The target is a type III toxin-antitoxin system toxin of the ToxN/AbiQ family, from Clostridia.

Target sequence: MKIAFYNVDLDYIDYLKKFESAHRGFTRVPNVQYRSGNNKFFYGTVLNIQRIDYFVPISSKQHNREDDIQIKPKNDKYCKEYATLRFVYMLPIPHQCITMLNISEISNNIQKERVRKEFAYCWKFKT

Starting nanobody, numbered sequentially along the chain: QVQLVESGGGSVQAGGSLRLSCAASGTTSSIFSMGWFRQAPGKEREGVAALEVKDGDTYYADSVKGRFTVSLDNAKNTVYLQMNSLKPEDTALYYCAAELPKPGTPPILSEFDYWGQGTQVTVSA

Predicted complex (target, then binder):
């Protein structure tokens, strides 16, 4: 799998939640939709174990766990509006359930520019 | 090393409430999450609720959503389970558990590392 931003099949996420709930009792599979209805993007592949690719959710919220990576495209120490790569919530995702995000095809120019800068930042940290 | 001591179990009638407590001691500063599990006679142990210590995120089994609330008192290293609207099917031995961080392991694959001895909850019809 190519290192990129991706969209994830929501039915697959629901399957994972149900599978984990059936075996554990509750699920910690992250919510992948914002309250607005827009989907969170994933970054990957960051890990391949036994032919299973792992992908990291990108949160618009600020998080500072030791295994989080803050995406600060302006490299400004006062930047409060950064996104976070949440490695603790990485997921195994089959290739048929993930679609590469084509940044150039994003219709909203403000969103496109923000996503392009976030990807350029993440490219520096190729895991 | 982490030690977990549960308290607050007992007998109540259906519709009643109980509050379980779990005091954690030892090397508690490294705990990633704390949770509650239960095991009824003849059934497998199941997760009931969990809480991530740093971010405060909570997770619930579908069977207890809206009735049970997990919370944490960081100053006392104590996690609570408030159980409201109790039903006979909630009767079980309730265990507190603690989970250490496991870099590179997603929560879907992670196991809880430390367990208490359990506290009995009995709900009469």
């Amino acid at each position: 799998m190519k290192i990129a931003f991706y969209n994830v099949d929501l039915d697959y996420i629901d399957y994972l939640k149900k599978f984990e709930s059936a075996h554990r009792g509750f699920t910690r599979v992250p919510n992948v939709q914002y309250r607005s209805g827009n989907n969170k993007f994933f970054y990957g592949t960051v890990l391949n174990i036994q032919r299973i690719d792992y992908f990291v959710p990108i949160s618009s919220k600020q998080h500072n766990r030791e295994d989080d990576i803050q995406i600060k495209p302006k490299n400004d120490k006062y930047c409060k509006e950064y996104a976070t790569l949440r490695f603790v919530y990485m997921l195994p995702i089959p290739h048929q359930c993930i679609t590469m995000l084509n940044i150039s095809e994003i219709s909203n120019n403000i969103q496109k520019e923000r996503v392009r800068k976030e990807f350029a930042y993440c490219w520096k940290f190729k895991t | 090393q982490v030690q977990l001591v549960e308290s607050g179990g007992g007998s109540v009638q259906a519709g009643g409430s109980l509050r379980l407590s779990c005091a954690a001691s030892g090397t508690t500063s490294s705990i990633f999450s704390m949770g509650w599990f239960r095991q009824a006679p003849g059934k497998e142990r199941e997760g009931v609720a969990a809480l991530e210590v740093k971010d405060g995120d909570t997770y619930y089994a579908d069977s207890v959503k809206g009735r049970f609330t997990v919370s944490l008192d960081n100053a006392k290293n104590t996690v609570y389970l408030q159980m409201n609207s109790l039903k006979p099917e909630d009767t079980a031995l309730y265990y507190c558990a603690a989970e250490l961080p496991k870099p590179g392991t997603p929560p879907i694959l992670s196991e809880f590392d430390y367990w208490g001895q359990g506290t009995q909850v009995t709900v009469s019809a």

Every structure and outcome here is a model's prediction, not an experimental measurement.

The first mutation, I108D, replaces a CDR3 isoleucine that rests against target Glu20 and hydrogen-bonds through its backbone to Arg24. The variant is predicted to be a severely compromised binder, so the starting sequence remains the working design. No reliable pose emerges, but placing a negative charge beside Glu20 is a plausible cause.

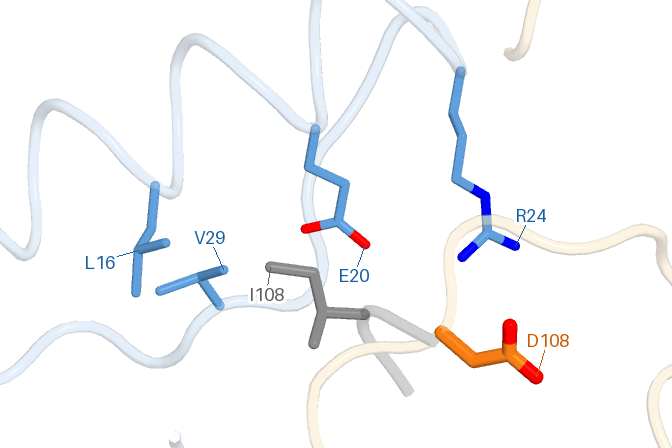
I108D, with the old side chain in gray, the new one in orange, and target Leu16, Glu20, Arg24 and Val29 in blue. In every panel, a dashed line is a polar contact in that particular model; the text counts only contacts that most of the models share.

S33A removes the CDR1 hydroxyl of a serine that hydrogen-bonds to target Arg28. Relative to the working design, predicted binding is essentially unchanged, and the serine stays. Alanine only grazes Arg28, and binder Pro107 also loses its hold on that arginine, suggesting that these contacts are dispensable.

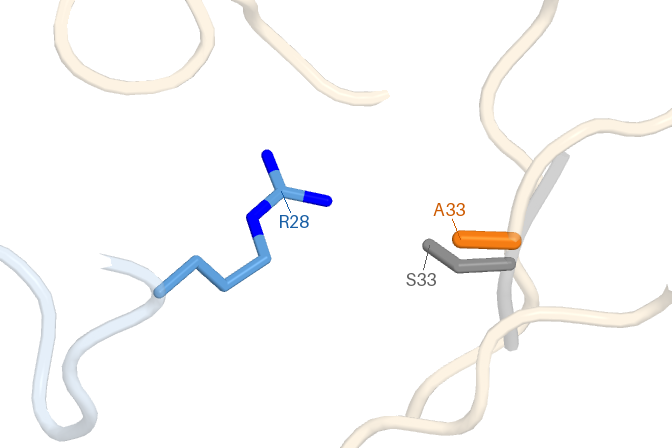
S33A beside target Arg28.

In CDR2, Tyr59 lies against target Phe26 and Arg28 and hydrogen-bonds to Tyr89. With Y59R, the target is expected to find the nanobody a looser partner. Arginine keeps the packing and bonds to the backbone of target Thr27 and Val29, but gives up the Tyr89 bond. Its positive charge may be unwelcome so near Arg28.

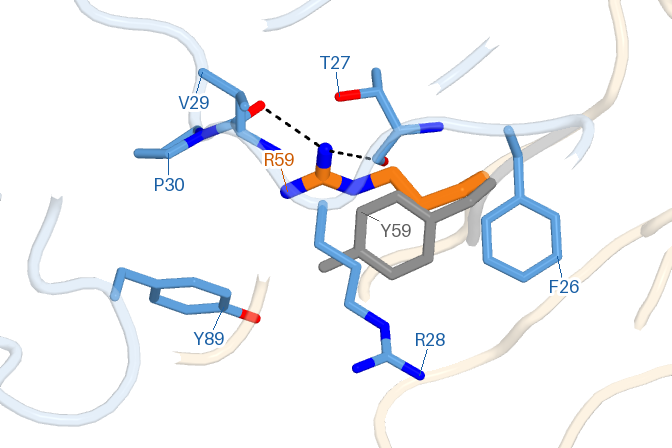
Y59R among target Phe26, Thr27, Arg28, Val29 and Tyr89.

I108Y puts an aromatic ring in place of the isoleucine next to target Glu20. This variant is predicted to match the working design and is not adopted. Tyrosine keeps the backbone bond to target Arg24, reaches Val29 and Leu91, and bonds to the Met90 backbone. Losses elsewhere, including the salt bridge from binder Glu52 to target Arg65, may cancel those gains.

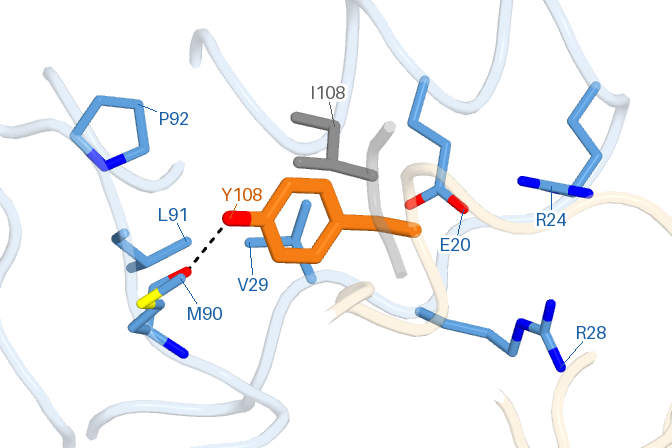
I108Y with target Glu20, Arg24, Val29, Met90 and Leu91.

T105I changes a CDR3 threonine that only brushes target Val88 and Met90. Predicted binding holds steady, and the threonine stays. Isoleucine hardly reaches Met90, so its extra hydrophobic surface probably has little to bury against.

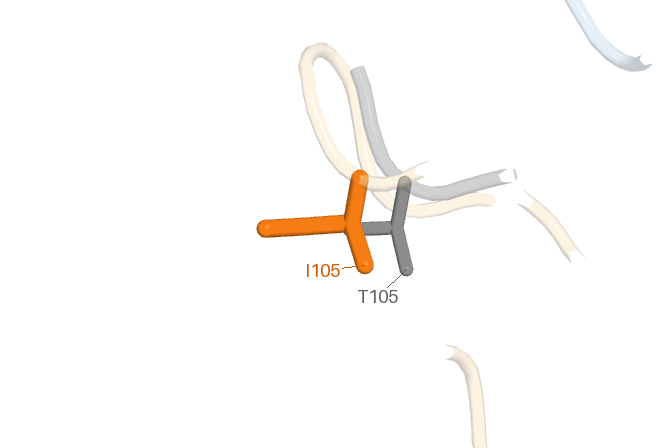
T105I, with no target residue close enough to be drawn.

S33V swaps the serine bonded to target Arg28 for a branched, nonpolar residue. The target is predicted to hold this variant more loosely. Valine makes only glancing contact with Arg28, and the bridge from binder Glu52 to target Arg65 disappears. Since alanine is tolerated, bulk is a likelier culprit than the missing hydroxyl.

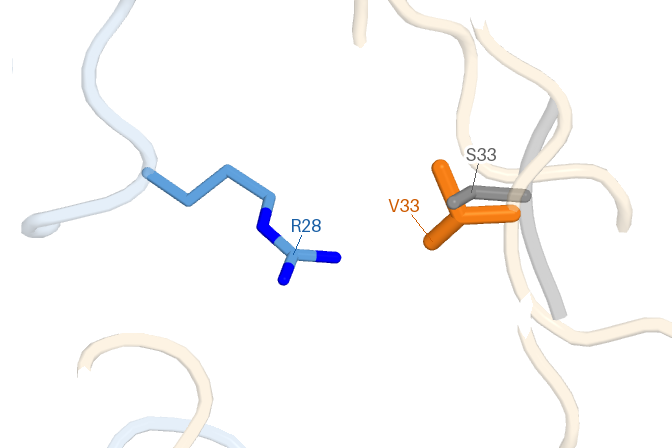
S33V next to target Arg28.

S33K gives that same neighbor of target Arg28 a long, positive side chain. The variant is modelled as a far poorer binder, with no dependable pose. Crowding and repulsion from Arg28 could both contribute, consistent with a position that prefers small residues.

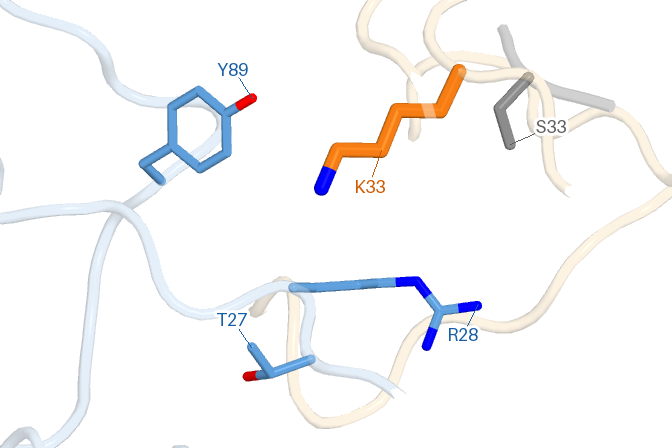
S33K with target Thr27, Arg28 and Tyr89.

A50I enlarges a CDR2 alanine that sits against target Phe26. Predicted binding deteriorates sharply, and the model cannot settle on a complex. Binder Phe37, Tyr59 and Phe112 also touch Phe26, so Ala50 probably leaves room for the ring that isoleucine would fill.

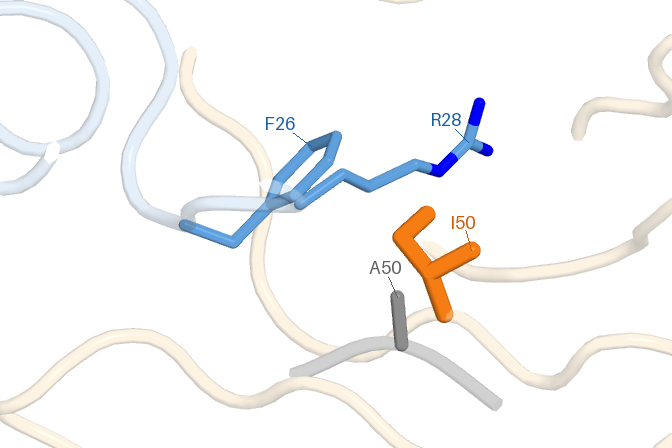
A50I beside target Phe26 and Arg28.

T105Y tries a larger residue in place of the threonine skimming target Val88 and Met90. The target is expected to find this an unchanged partner, and the mutation is set aside. Even tyrosine only grazes Met90, reinforcing the impression that this position lies at the interface's edge.

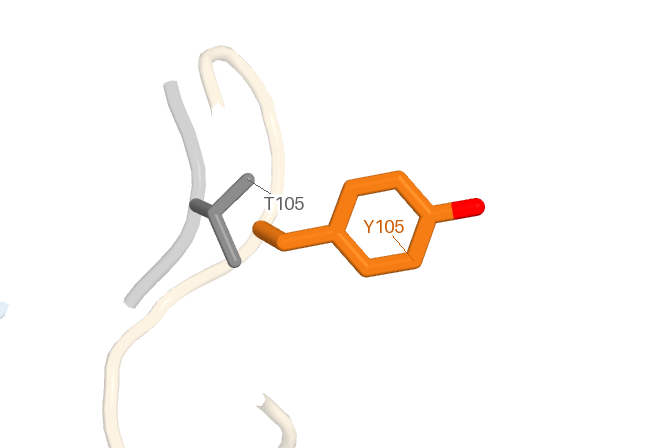
T105Y, with no target residue near enough to show.

P106N replaces a CDR3 proline nestled against target Tyr54 and Met90. The variant is predicted to be a weaker binder, and its placement is uncertain. Asparagine is more polar and more flexible, so it may sacrifice both hydrophobic contact and the loop's shape.

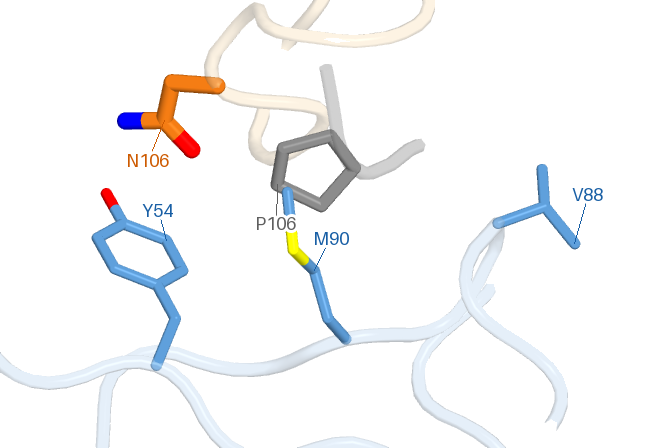
P106N laid onto the working design's pose, with target Tyr54, Val88 and Met90.

I108H returns to the isoleucine by target Glu20 and Arg24. Relative to the working design, predicted binding declines. Histidine retains those contacts and adds target Val29 and Leu91, while binder Glu52 loses its bridge to Arg65. Tyrosine loses that bridge too without penalty, so the contacts leave the difference unclear. The site may simply prefer more hydrophobic side chains.

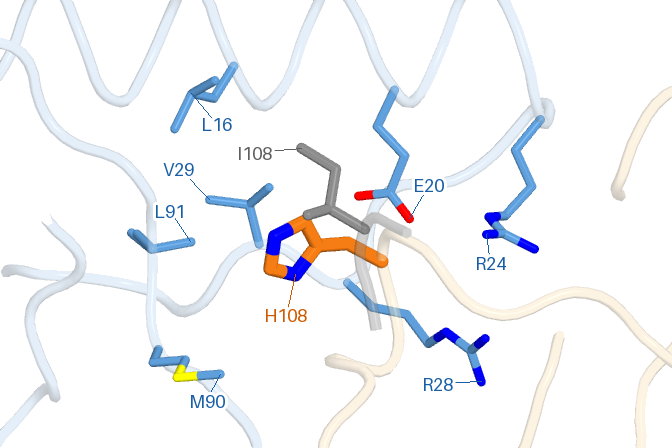
I108H with target Glu20, Arg24, Val29 and Leu91.

F112Y adds a hydroxyl to a CDR3 ring that leans on target Phe26. The target is expected to bind this variant about as well as before, and phenylalanine stays. Tyrosine makes only light contact, and binder Ser33 and Pro107 let go of target Arg28. New packing of binder Pro106 against target Leu47 and Ile49 may compensate.

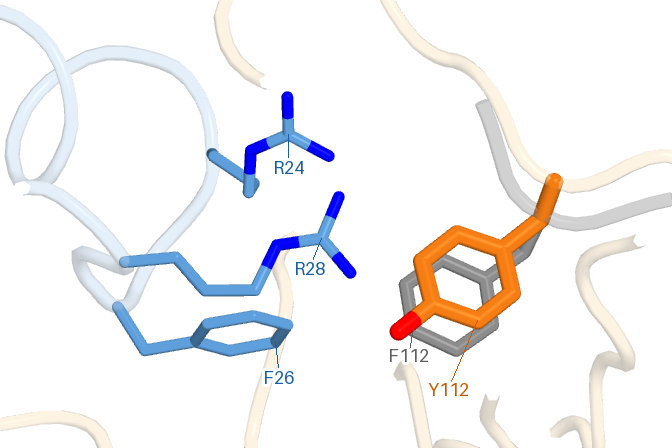
F112Y near target Arg24, Phe26 and Arg28.

F32Q replaces a CDR1 phenylalanine lying against target Arg65 and Val88. The variant is predicted to be an improved binder and becomes the working design. Glutamine itself makes no consistent contact here, but its neighbors rearrange: binder Glu52 gains a bridge to target Arg28, Asp57 bonds to target Tyr89, and Pro106 meets target Leu47, while some earlier hydrogen bonds vanish. Removing the ring may let the loops settle more comfortably.

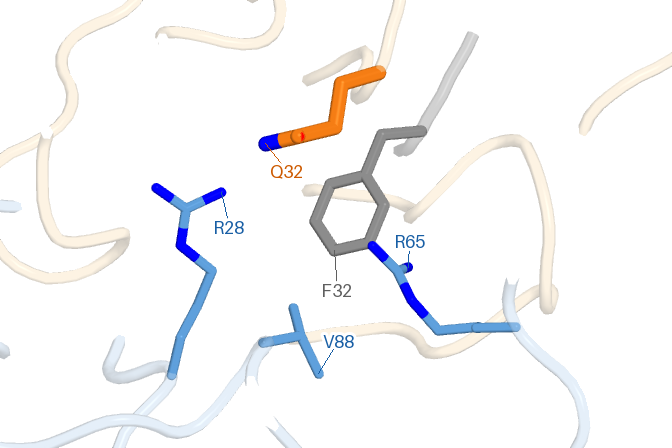
F32Q with target Arg28, Arg65 and Val88.

E52D shortens the CDR2 glutamate that now bridges target Arg28 and Arg65. Predicted binding improves, and the mutation joins F32Q in the working design. Aspartate keeps only the Arg65 bridge, so the contacts alone do not explain the gain. A shorter side chain may hold its charge in place with less loss of freedom.

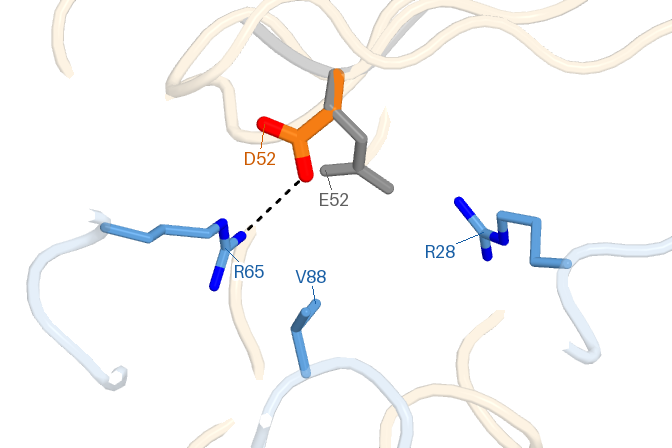
E52D with target Arg28, Arg65 and Val88.

P107Y replaces a CDR3 proline that now rests on target Val88 and Met90. The target is predicted to find this a tighter partner, so it too is carried forward. Tyrosine lies against target Arg28, Val88 and Tyr89 and hydrogen-bonds to Arg65, while its backbone bonds to Arg24 and the Val88 backbone. Binder Leu109 also reaches target Tyr54. The likely advantage is a broad ring with a polar tip, plus a backbone NH that proline lacks.

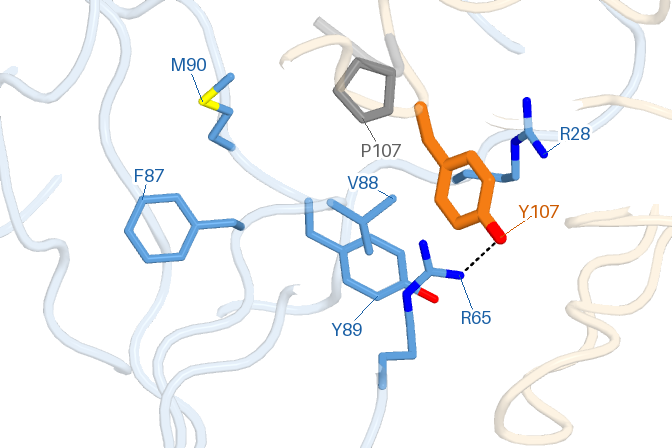
P107Y among target Arg28, Arg65, Val88, Tyr89 and Met90.

E111D shortens a CDR3 glutamate that forms a salt bridge with target Arg24. The variant is computed to be equivalent to the working design, which keeps glutamate. Aspartate preserves the bridge, although binder Tyr107 loses its backbone bond to Arg24. Either acid appears able to serve here.

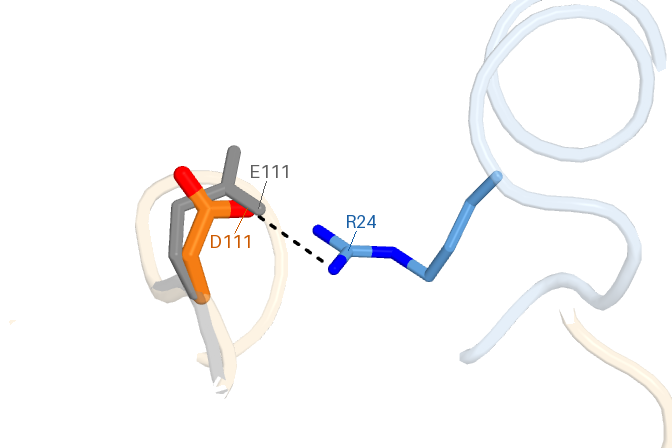
E111D beside target Arg24.

Y59A removes the ring that contacts target Phe26, Arg28 and Tyr89 and hydrogen-bonds to the last of these. Predicted binding stays about level, and tyrosine is retained. Alanine touches only Phe26, while binder Phe112 picks up contact with target Arg28 and Glu111 loses its bridge to Arg24. The ring seems dispensable in this design, which suggests that the earlier Y59R suffers more from what it adds than from what it removes.

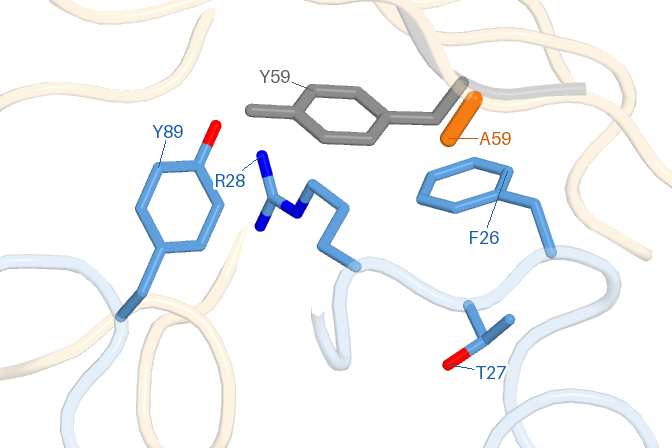
Y59A with target Phe26, Thr27, Arg28 and Tyr89.

D55Y replaces a CDR2 aspartate that touches target Arg65 and bridges to Arg86, while sitting near the like-charged Asp68. The target is expected to find this a much looser partner. Tyrosine still meets Arg65 and bonds to the backbone of target Glu66, but the Arg86 bridge is gone, and binder Gln32 and Lys54 lose their contacts with Arg65. The negative charge probably helps secure this loop, outweighing any repulsion from Asp68.

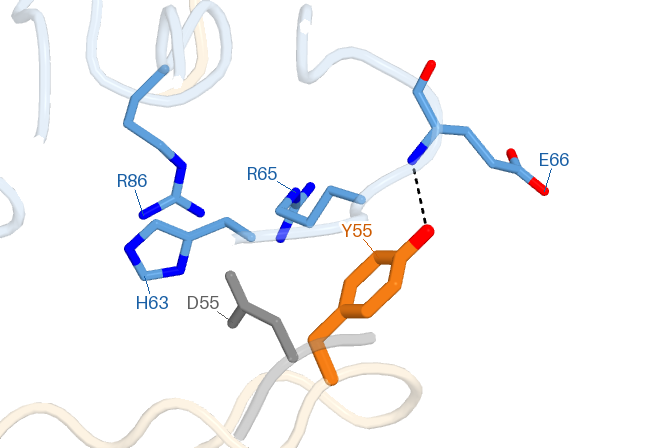
D55Y with target His63, Arg65, Glu66 and Arg86.

The best design overall carries F32Q, E52D and P107Y, and is predicted to bind far better than the starting nanobody, with a confidently modelled interface.

Final sequence: QVQLVESGGGSVQAGGSLRLSCAASGTTSSIQSMGWFRQAPGKEREGVAALDVKDGDTYYADSVKGRFTVSLDNAKNTVYLQMNSLKPEDTALYYCAAELPKPGTPYILSEFDYWGQGTQVTVSA

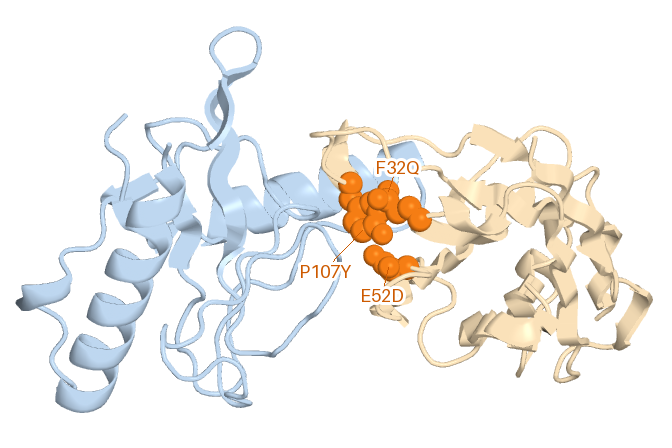
The final complex, with the target in pale blue, the binder in pale orange, and side chains that differ from the start as orange spheres.

Against this target, the predictions favor acidic residues facing its arginines: aspartate at binder position 52 for Arg65, aspartate at 55 for Arg86, and either acid at 111 for Arg24. Binder Glu99 also pairs with target Arg28, though it is never varied. Glutamine is preferred to phenylalanine at 32, and bonds to target Arg65 in the final model. In CDR3, the predictions favor proline at 106 against target Met90, tyrosine at 107 against Arg28, Val88 and Tyr89, and isoleucine or tyrosine at 108. Target Phe26 appears to want a small alanine at binder position 50, with aromatic residues around it.

Position 105 tolerates both substitutions tried, while 59 accepts alanine and 112 accepts tyrosine, all without predicted gain. The changes to avoid are bulk at 33 or 50, positive charge at 33 or 59 near target Arg28, aspartate or histidine at 108, asparagine at 106, and trading the acid at 55 for an aromatic ring.